Client: I have a nanobody and its target, a PemK/MazF family toxin from a type II toxin-antitoxin system.

Target: MTRGEIWLAEVGRKARPVLILTRREVIDVRRFVTVAEITTSIRGLAAEVELDHGELGLDRPSVVNCDGLHTVAHTSLTRRVGVVDGATMAAVCWAVSYALGC

Starting nanobody: QVQLVESGGGLVQAGGSLRLSCAASGSIAGAYMLGWYRQAPGKQRELVAAIFLNGELAYADSVKGRFTLSRDNAKNTVYLQMNSLKPEDTAVYYCNVRLDSQYWGQGTQVTVSS

Predicted complex (target, then binder):
Amino acid sequence: MTRGEIWLAEVGRKARPVLILTRREVIDVRRFVTVAEITTSIRGLAAEVELDHGELGLDRPSVVNCDGLHTVAHTSLTRRVGVVDGATMAAVCWAVSYALGC
Amino acid sequence: QVQLVESGGGLVQAGGSLRLSCAASGSIAGAYMLGWYRQAPGKQRELVAAIFLNGELAYADSVKGRFTLSRDNAKNTVYLQMNSLKPEDTAVYYCNVRLDSQYWGQGTQVTVSS
């Protein structure tokens, strides 16, 4: 698993797709990874980043919700379903910074 | 509220160039992201190019070296220079600005004939 991959995970007692944010060098060292939730509840908020859901193995129009960040155990990530391109990952990184006030 | 109006689309032969403009009704100076998405028939909207708050640029791999994104804060305008156009660049191009919310234009059609 690496940064920019989309996995199915248990987050807040729900199974849902998530985007891996933790940098690759840390993933094999720490037991936990930080992820952004992916949701079909699209509201047009500044920290939502659109996804090409068909290309990413998602059934419905979806966004990365960069206001919904979670740190989860590696074992909570069950199946890889896709990977975002570099431009989309850059947009996510800036959206996370915006969401956190950085 | 910010309203976005795209212009500059049209029909062009493969190998040609177009320049898209996106004029904003309000200030976009504080936006953390300004850019262009495109949606081809039967496909989902994809990010084409973006400029971020620090001036960093990102381009989709399919357009690198051919498209150039720029901004003019004094005119509240974002530009996309598209060179060496290909039929696969045919799409509706949407301007997107991220401030306190996401703002989208209504889109401008680009058609590249072979």

How does it sit?

Consultant: Tyr32, Met33 and the CDR2 loop cover a target helix bearing Ala87, Ala90, Ala91, Trp94, Ala95 and Tyr98. In CDR3, Arg98, Ser101 and Gln102 hydrogen-bond along the target's Gly44 to Glu50 stretch, and Arg98 forms a salt bridge with that glutamate. Every structure and outcome here is computed, and none is measured.

Numbering is sequential along each chain, with no antibody scheme. Each candidate carries swaps in the nanobody and is compared with the reference, the best design so far.

Client: What does Phe52Tyr do?

Consultant: It is predicted to be severely damaging. Phe52 in CDR2 rests against the target's Ala90, Ala91 and Trp94, and with tyrosine no reliable binding position emerges. The added hydroxyl may fit poorly on that nonpolar patch.

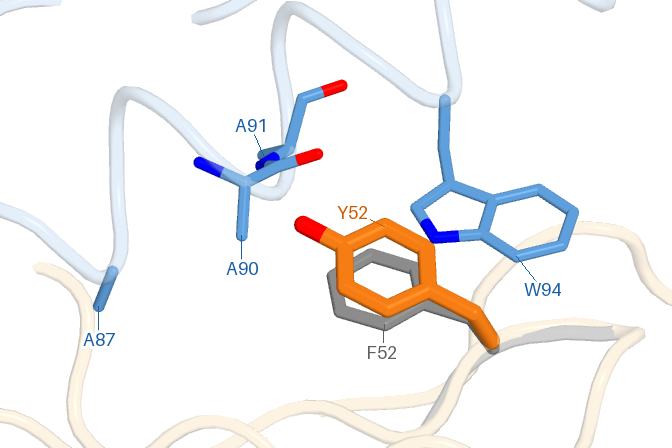
Phe52Tyr laid onto the reference pose near target Ala90, Ala91 and Trp94, with the old side chain gray, the new one orange and target residues blue. Here and below, any dashes link polar atoms that lie close in one sampled model; only those that persist from model to model count as bonds in the text.

Client: And Ala58Tyr?

Consultant: That candidate is far less likely to bind, by the model, and cannot be placed with confidence. Ala58 in CDR2 meets target Ala87, where a ring probably lacks room.

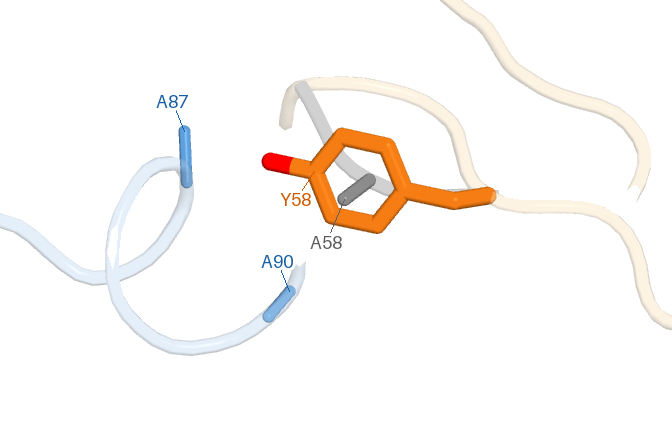
Ala58Tyr beside target Ala87 and Ala90.

Client: What about Ser101Gln?

Consultant: It is predicted to be tolerated. Serine's hydrogen bond to the target's Gly44 backbone gives way to glancing contact, and Arg98 loses its salt bridge. Neither seems essential here, but with no gain the reference stays.

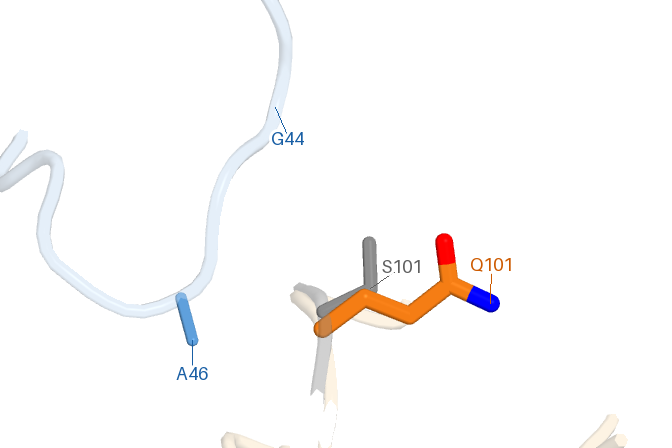
Ser101Gln near target Gly44 and Ala46.

Client: Asn54Asp?

Consultant: The candidate is about as likely to bind, by the model, and is not kept. Both similarly shaped side chains lean from CDR2 onto target Trp94, apparently regardless of charge.

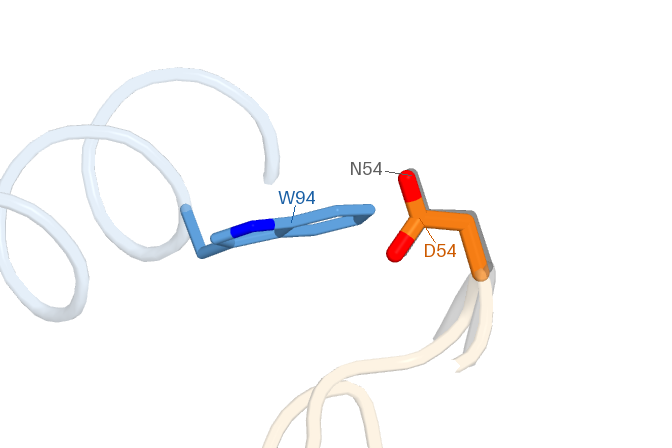
Asn54Asp beside target Trp94.

Client: How does Tyr32Phe fare?

Consultant: It is predicted to be advantageous and becomes the reference. This CDR1 ring gives up a hydrogen bond to the target's Ala46 backbone but stays nestled among Ala46, Trp94, Ala95 and Tyr98. In such nonpolar surroundings, the hydroxyl may cost more to strip of water than its bond repays.

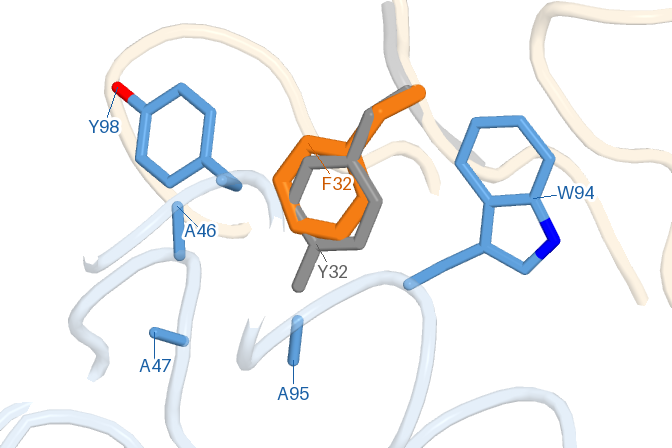
Tyr32Phe among target Ala46, Trp94, Ala95 and Tyr98.

Client: And Phe32Trp + Phe52Thr + Ala58Val?

Consultant: Together they are predicted to be damaging. Trp32 keeps the same partners, and Val58 extends its reach to target Ala90 and Trp94. Thr52, however, lets go of the helix alanines, and the nanobody's Leu53 and Asn54 leave Trp94 as Met33 reaches it. No single swap can be blamed.

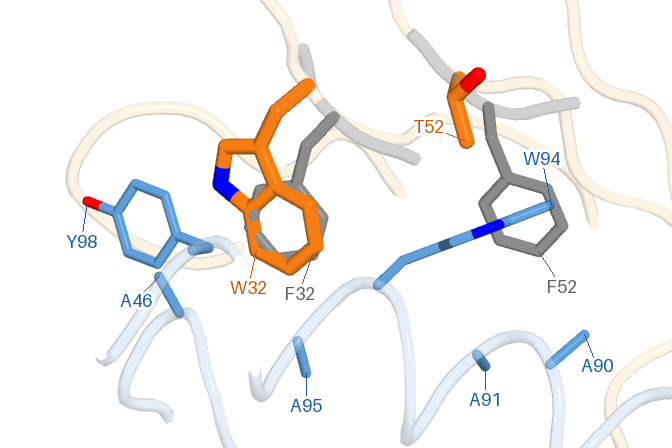
Phe32Trp and Phe52Thr with target Ala46, Ala90, Ala91, Trp94, Ala95 and Tyr98.

Client: What happens with Arg98Val?

Consultant: By the model, it is far less likely to bind, and no dependable pose remains. Valine cannot reproduce arginine's salt bridge to target Glu50 or its hydrogen bonds to the Ala46 and Glu48 backbone, which may matter in this reference.

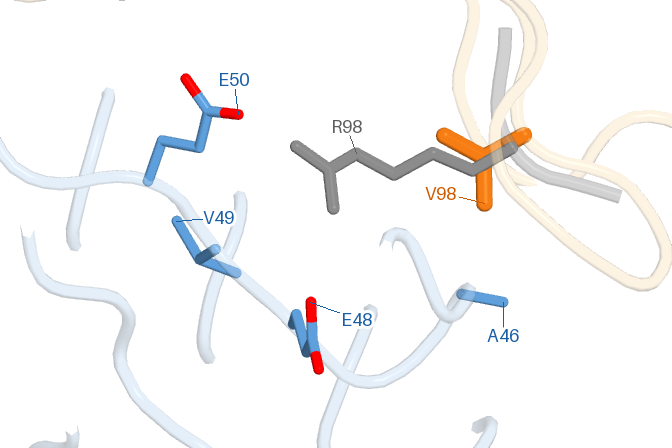
Arg98Val near target Ala46, Glu48 and Glu50.

Client: Phe52Leu?

Consultant: That is predicted to be very damaging, leaving the placement uncertain. Leucine is nonpolar like the ring that lies against target Ala90, Ala91 and Trp94, so hydrophobicity alone seems insufficient.

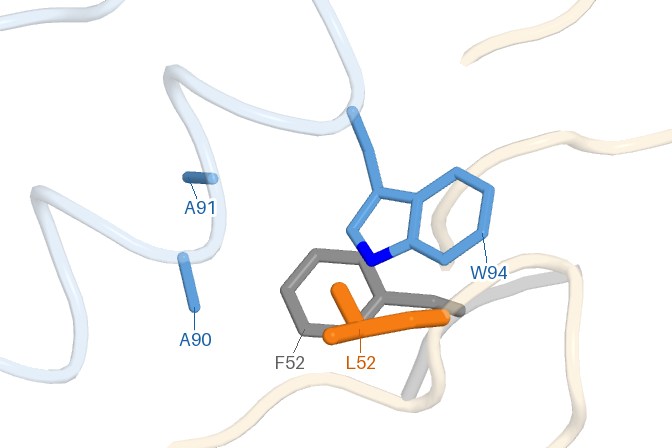
Phe52Leu facing target Ala90, Ala91 and Trp94.

Client: What about Phe52Asn + Leu53Ile + Arg98Val?

Consultant: This candidate is more likely to bind, by the model, and becomes the reference. Asn52 retains only target Trp94, Ile53 makes no lasting contact, and Val98 rests on target Ala46. Met33 gains Trp94 and Gln102 bonds to the Ala46 backbone, while Asn54 loses its contact and Leu99 and Ser101 lose hydrogen bonds.

Since Arg98Val alone is predicted to be very damaging, its effect seems to depend on the accompanying swaps. The credit belongs to the combination.

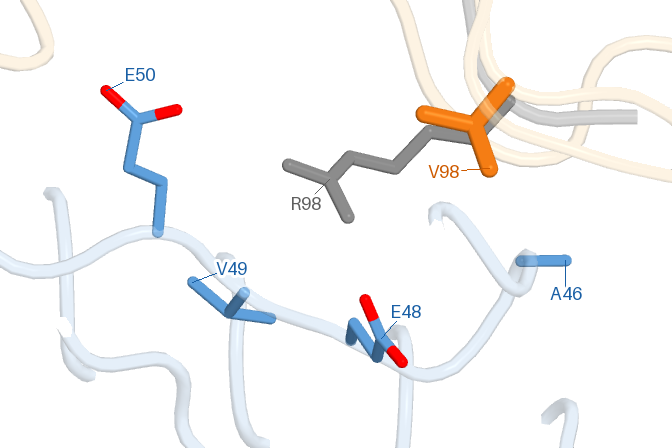
Arg98Val, one of this candidate's swaps, near target Ala46, Glu48 and Glu50.

Client: From there, Asn52Lys?

Consultant: It is predicted to be strongly damaging. Asparagine's contact with target Trp94 gives way to an unresolved complex, perhaps because a long, charged chain suits this nonpolar helix face poorly.

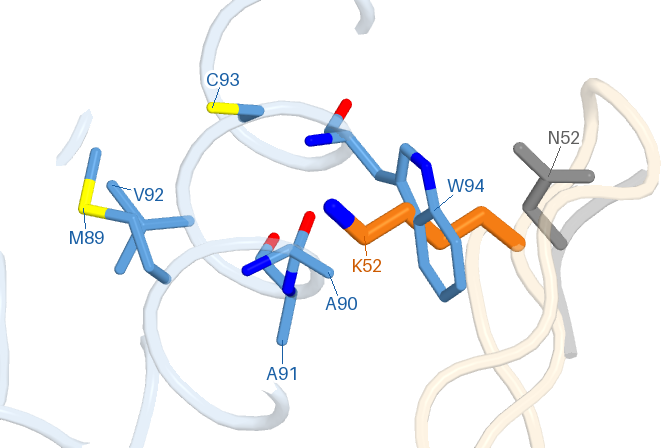
Asn52Lys laid onto the reference pose near target Ala90, Ala91 and Trp94.

Client: And Val98Asp?

Consultant: The model makes it much less likely to bind and finds no convincing position. Aspartate replaces a nonpolar contact on target Ala46 with a negative charge, which nearby Glu48 and Glu50 may repel.

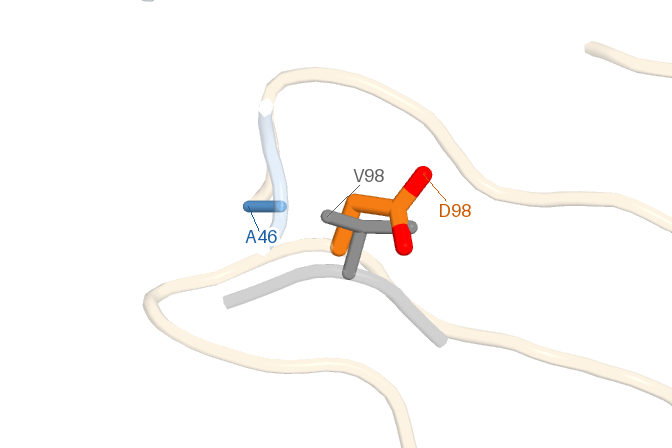
Val98Asp beside target Ala46.

Client: How about Asn52Leu?

Consultant: It is predicted to be highly damaging, with no trustworthy pose. Leucine is close in size to the asparagine touching target Trp94, so shape or polarity may matter, though the contacts don't say which.

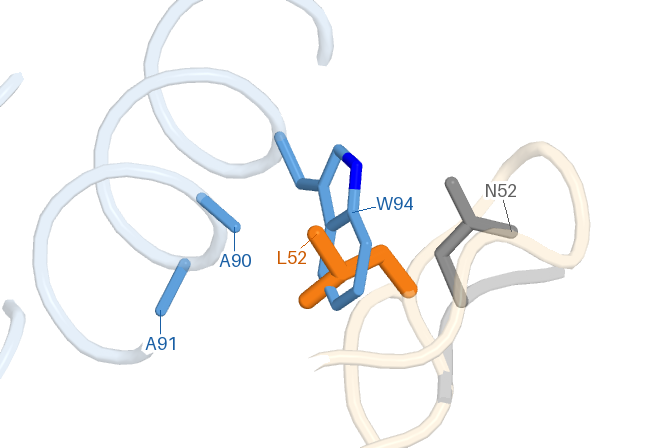
Asn52Leu laid onto the reference pose near target Ala90, Ala91 and Trp94.

Client: Ser101Asp?

Consultant: This one is far less likely to bind, by the model. Serine only brushes target Gly44 to Ala46, whereas in a shifted pose aspartate meets target Lys14 and bonds to the Ala15 backbone. Gln102 loses its bond to Ala46, and Trp104 leaves target Glu50. As neutral glutamine was tolerated earlier, the charge may be responsible.

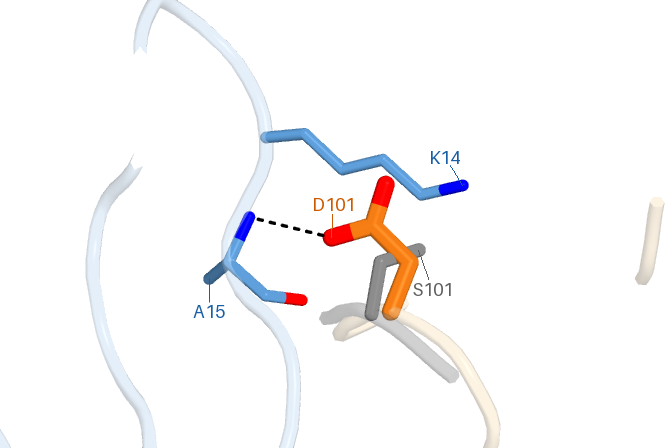
Ser101Asp near target Lys14 and Ala15, with the old binder laid onto the new pose.

Client: What does Ala50Val do?

Consultant: The swap is predicted to be advantageous and joins the reference. Ala50 in CDR2 hardly reaches target Trp94, while valine sits against it, plausibly filling a small gap with nonpolar surface.

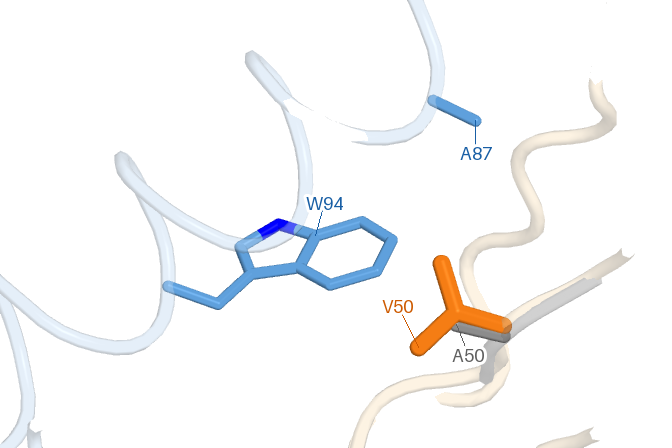
Ala50Val near target Ala87 and Trp94.

Client: And Phe32Leu + Asn52Asp + Tyr59Lys?

Consultant: The set is predicted to be severely damaging and yields no reliable placement. It removes the ring lodged between target Ala46 and the helix, puts a charge by Trp94, and changes a residue that grazes Ala87. Their effects cannot be separated.

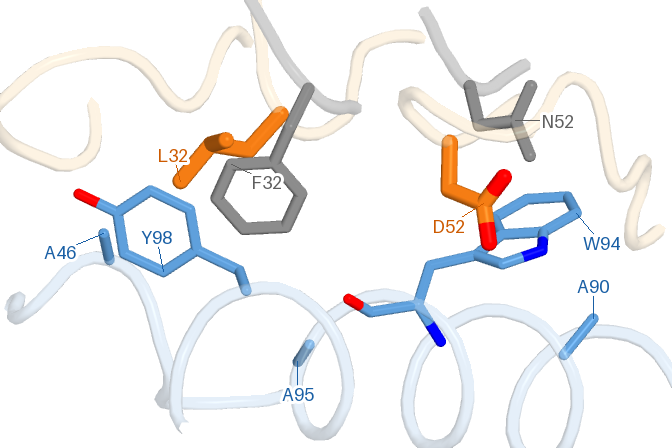
Phe32Leu and Asn52Asp laid onto the reference pose near target Ala46, Trp94, Ala95 and Tyr98.

Client: Met33Tyr?

Consultant: By the model, that candidate is much less likely to bind. This CDR1 position keeps target Trp94 but trades Ala91 for Ala95. Phe32 leaves target Ala46 and Ala95 for Ser97, and Glu56 loses Trp94. The rigid ring seems to displace its neighbor.

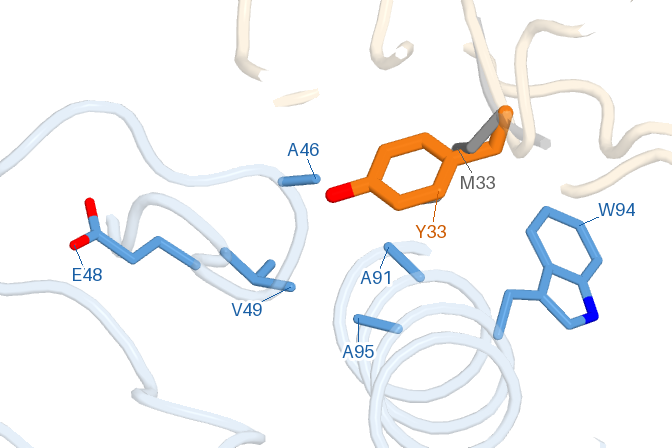
Met33Tyr near target Ala91, Trp94 and Ala95.

Client: What about Asp100Leu?

Consultant: It is predicted to be very damaging. Either side chain at this CDR3 position just skims target Ala46 and Tyr98, though Gln102 loses its bond to Ala46. The contacts hardly explain so large an effect; aspartate may help shape the loop.

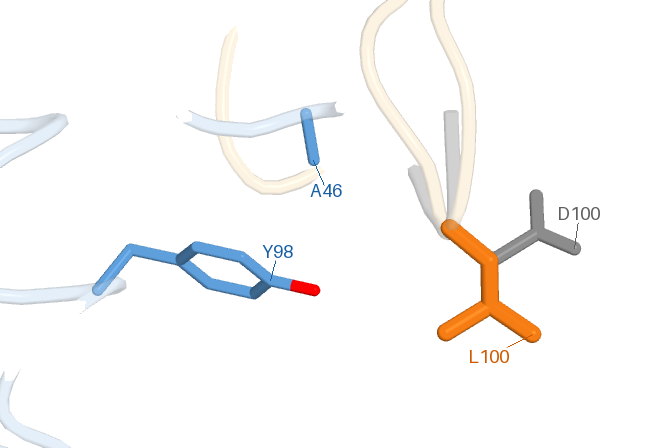
Asp100Leu near target Ala46 and Tyr98.

Client: And Asn52Leu, now that Val50 is present?

Consultant: It is again far less likely to bind, by the model. Replacing the asparagine against target Trp94 leaves the pose undetermined, so Val50 does not rescue leucine.

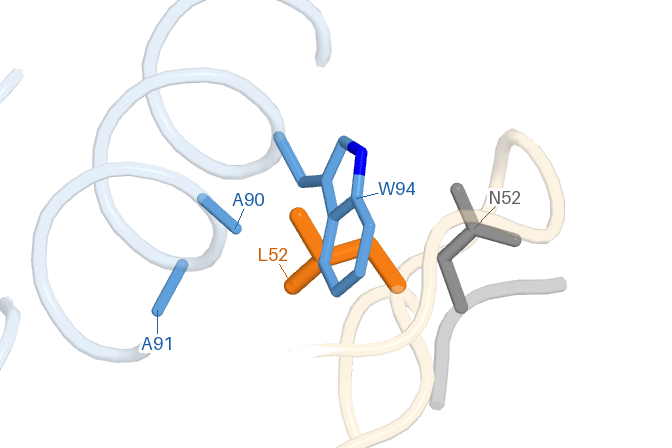
Asn52Leu laid onto the Val50 reference pose near target Ala90, Ala91 and Trp94.

Client: Glu56Asn + Ala58Leu + Leu99Tyr?

Consultant: They are predicted to be strongly damaging, with no credible complex. In the reference, Glu56 touches target Trp94, Ala58 meets Ala87, and Leu99 grazes Ala46 and Tyr98. Crowding at 58 would echo Ala58Tyr, but any of these swaps could contribute.

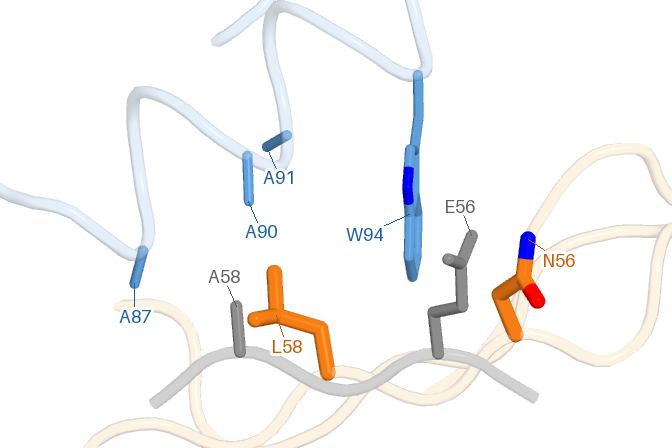
Ala58Leu and Glu56Asn near target Ala87, Ala90, Ala91 and Trp94.

Client: Which design is best overall?

Consultant: The one carrying Tyr32Phe + Ala50Val + Phe52Asn + Leu53Ile + Arg98Val. By the model, it is far more likely to bind than the start, and its interface is predicted with confidence.

Final nanobody: QVQLVESGGGLVQAGGSLRLSCAASGSIAGAFMLGWYRQAPGKQRELVAVININGELAYADSVKGRFTLSRDNAKNTVYLQMNSLKPEDTAVYYCNVVLDSQYWGQGTQVTVSS

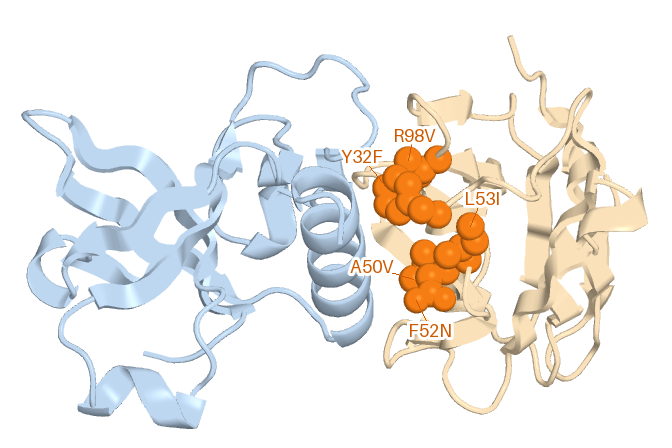
The final complex, with the target pale blue, the binder pale orange and side chains that differ from the start as orange spheres.

Client: So what does this target want?

Consultant: The predictions favor close, mostly nonpolar cover around target Trp94: phenylalanine at nanobody position 32, flexible methionine at 33 and valine at 50, with Asn52 and Glu56 alongside. They also favor Asn52, Ile53 and Val98 as a set, and a small residue at 58 facing target Ala87.

Gln102 holds the target's backbone at Gly44, Leu45, Ala46 and Glu48. In the framework, Arg45 and Trp104 meet target Glu50, Gln44 meets His53 and Leu47 meets Ala87, while Glu46 lies near the like-charged target Asp52. No swap probes these positions.

The predictions argue against tyrosine at 33, 52 or 58, leucine or lysine at 52, aspartate at 98 or 101, and leucine at 100. Added bulk appears to help where it fills a gap, and a swap that is damaging alone can still belong to a favorable combination.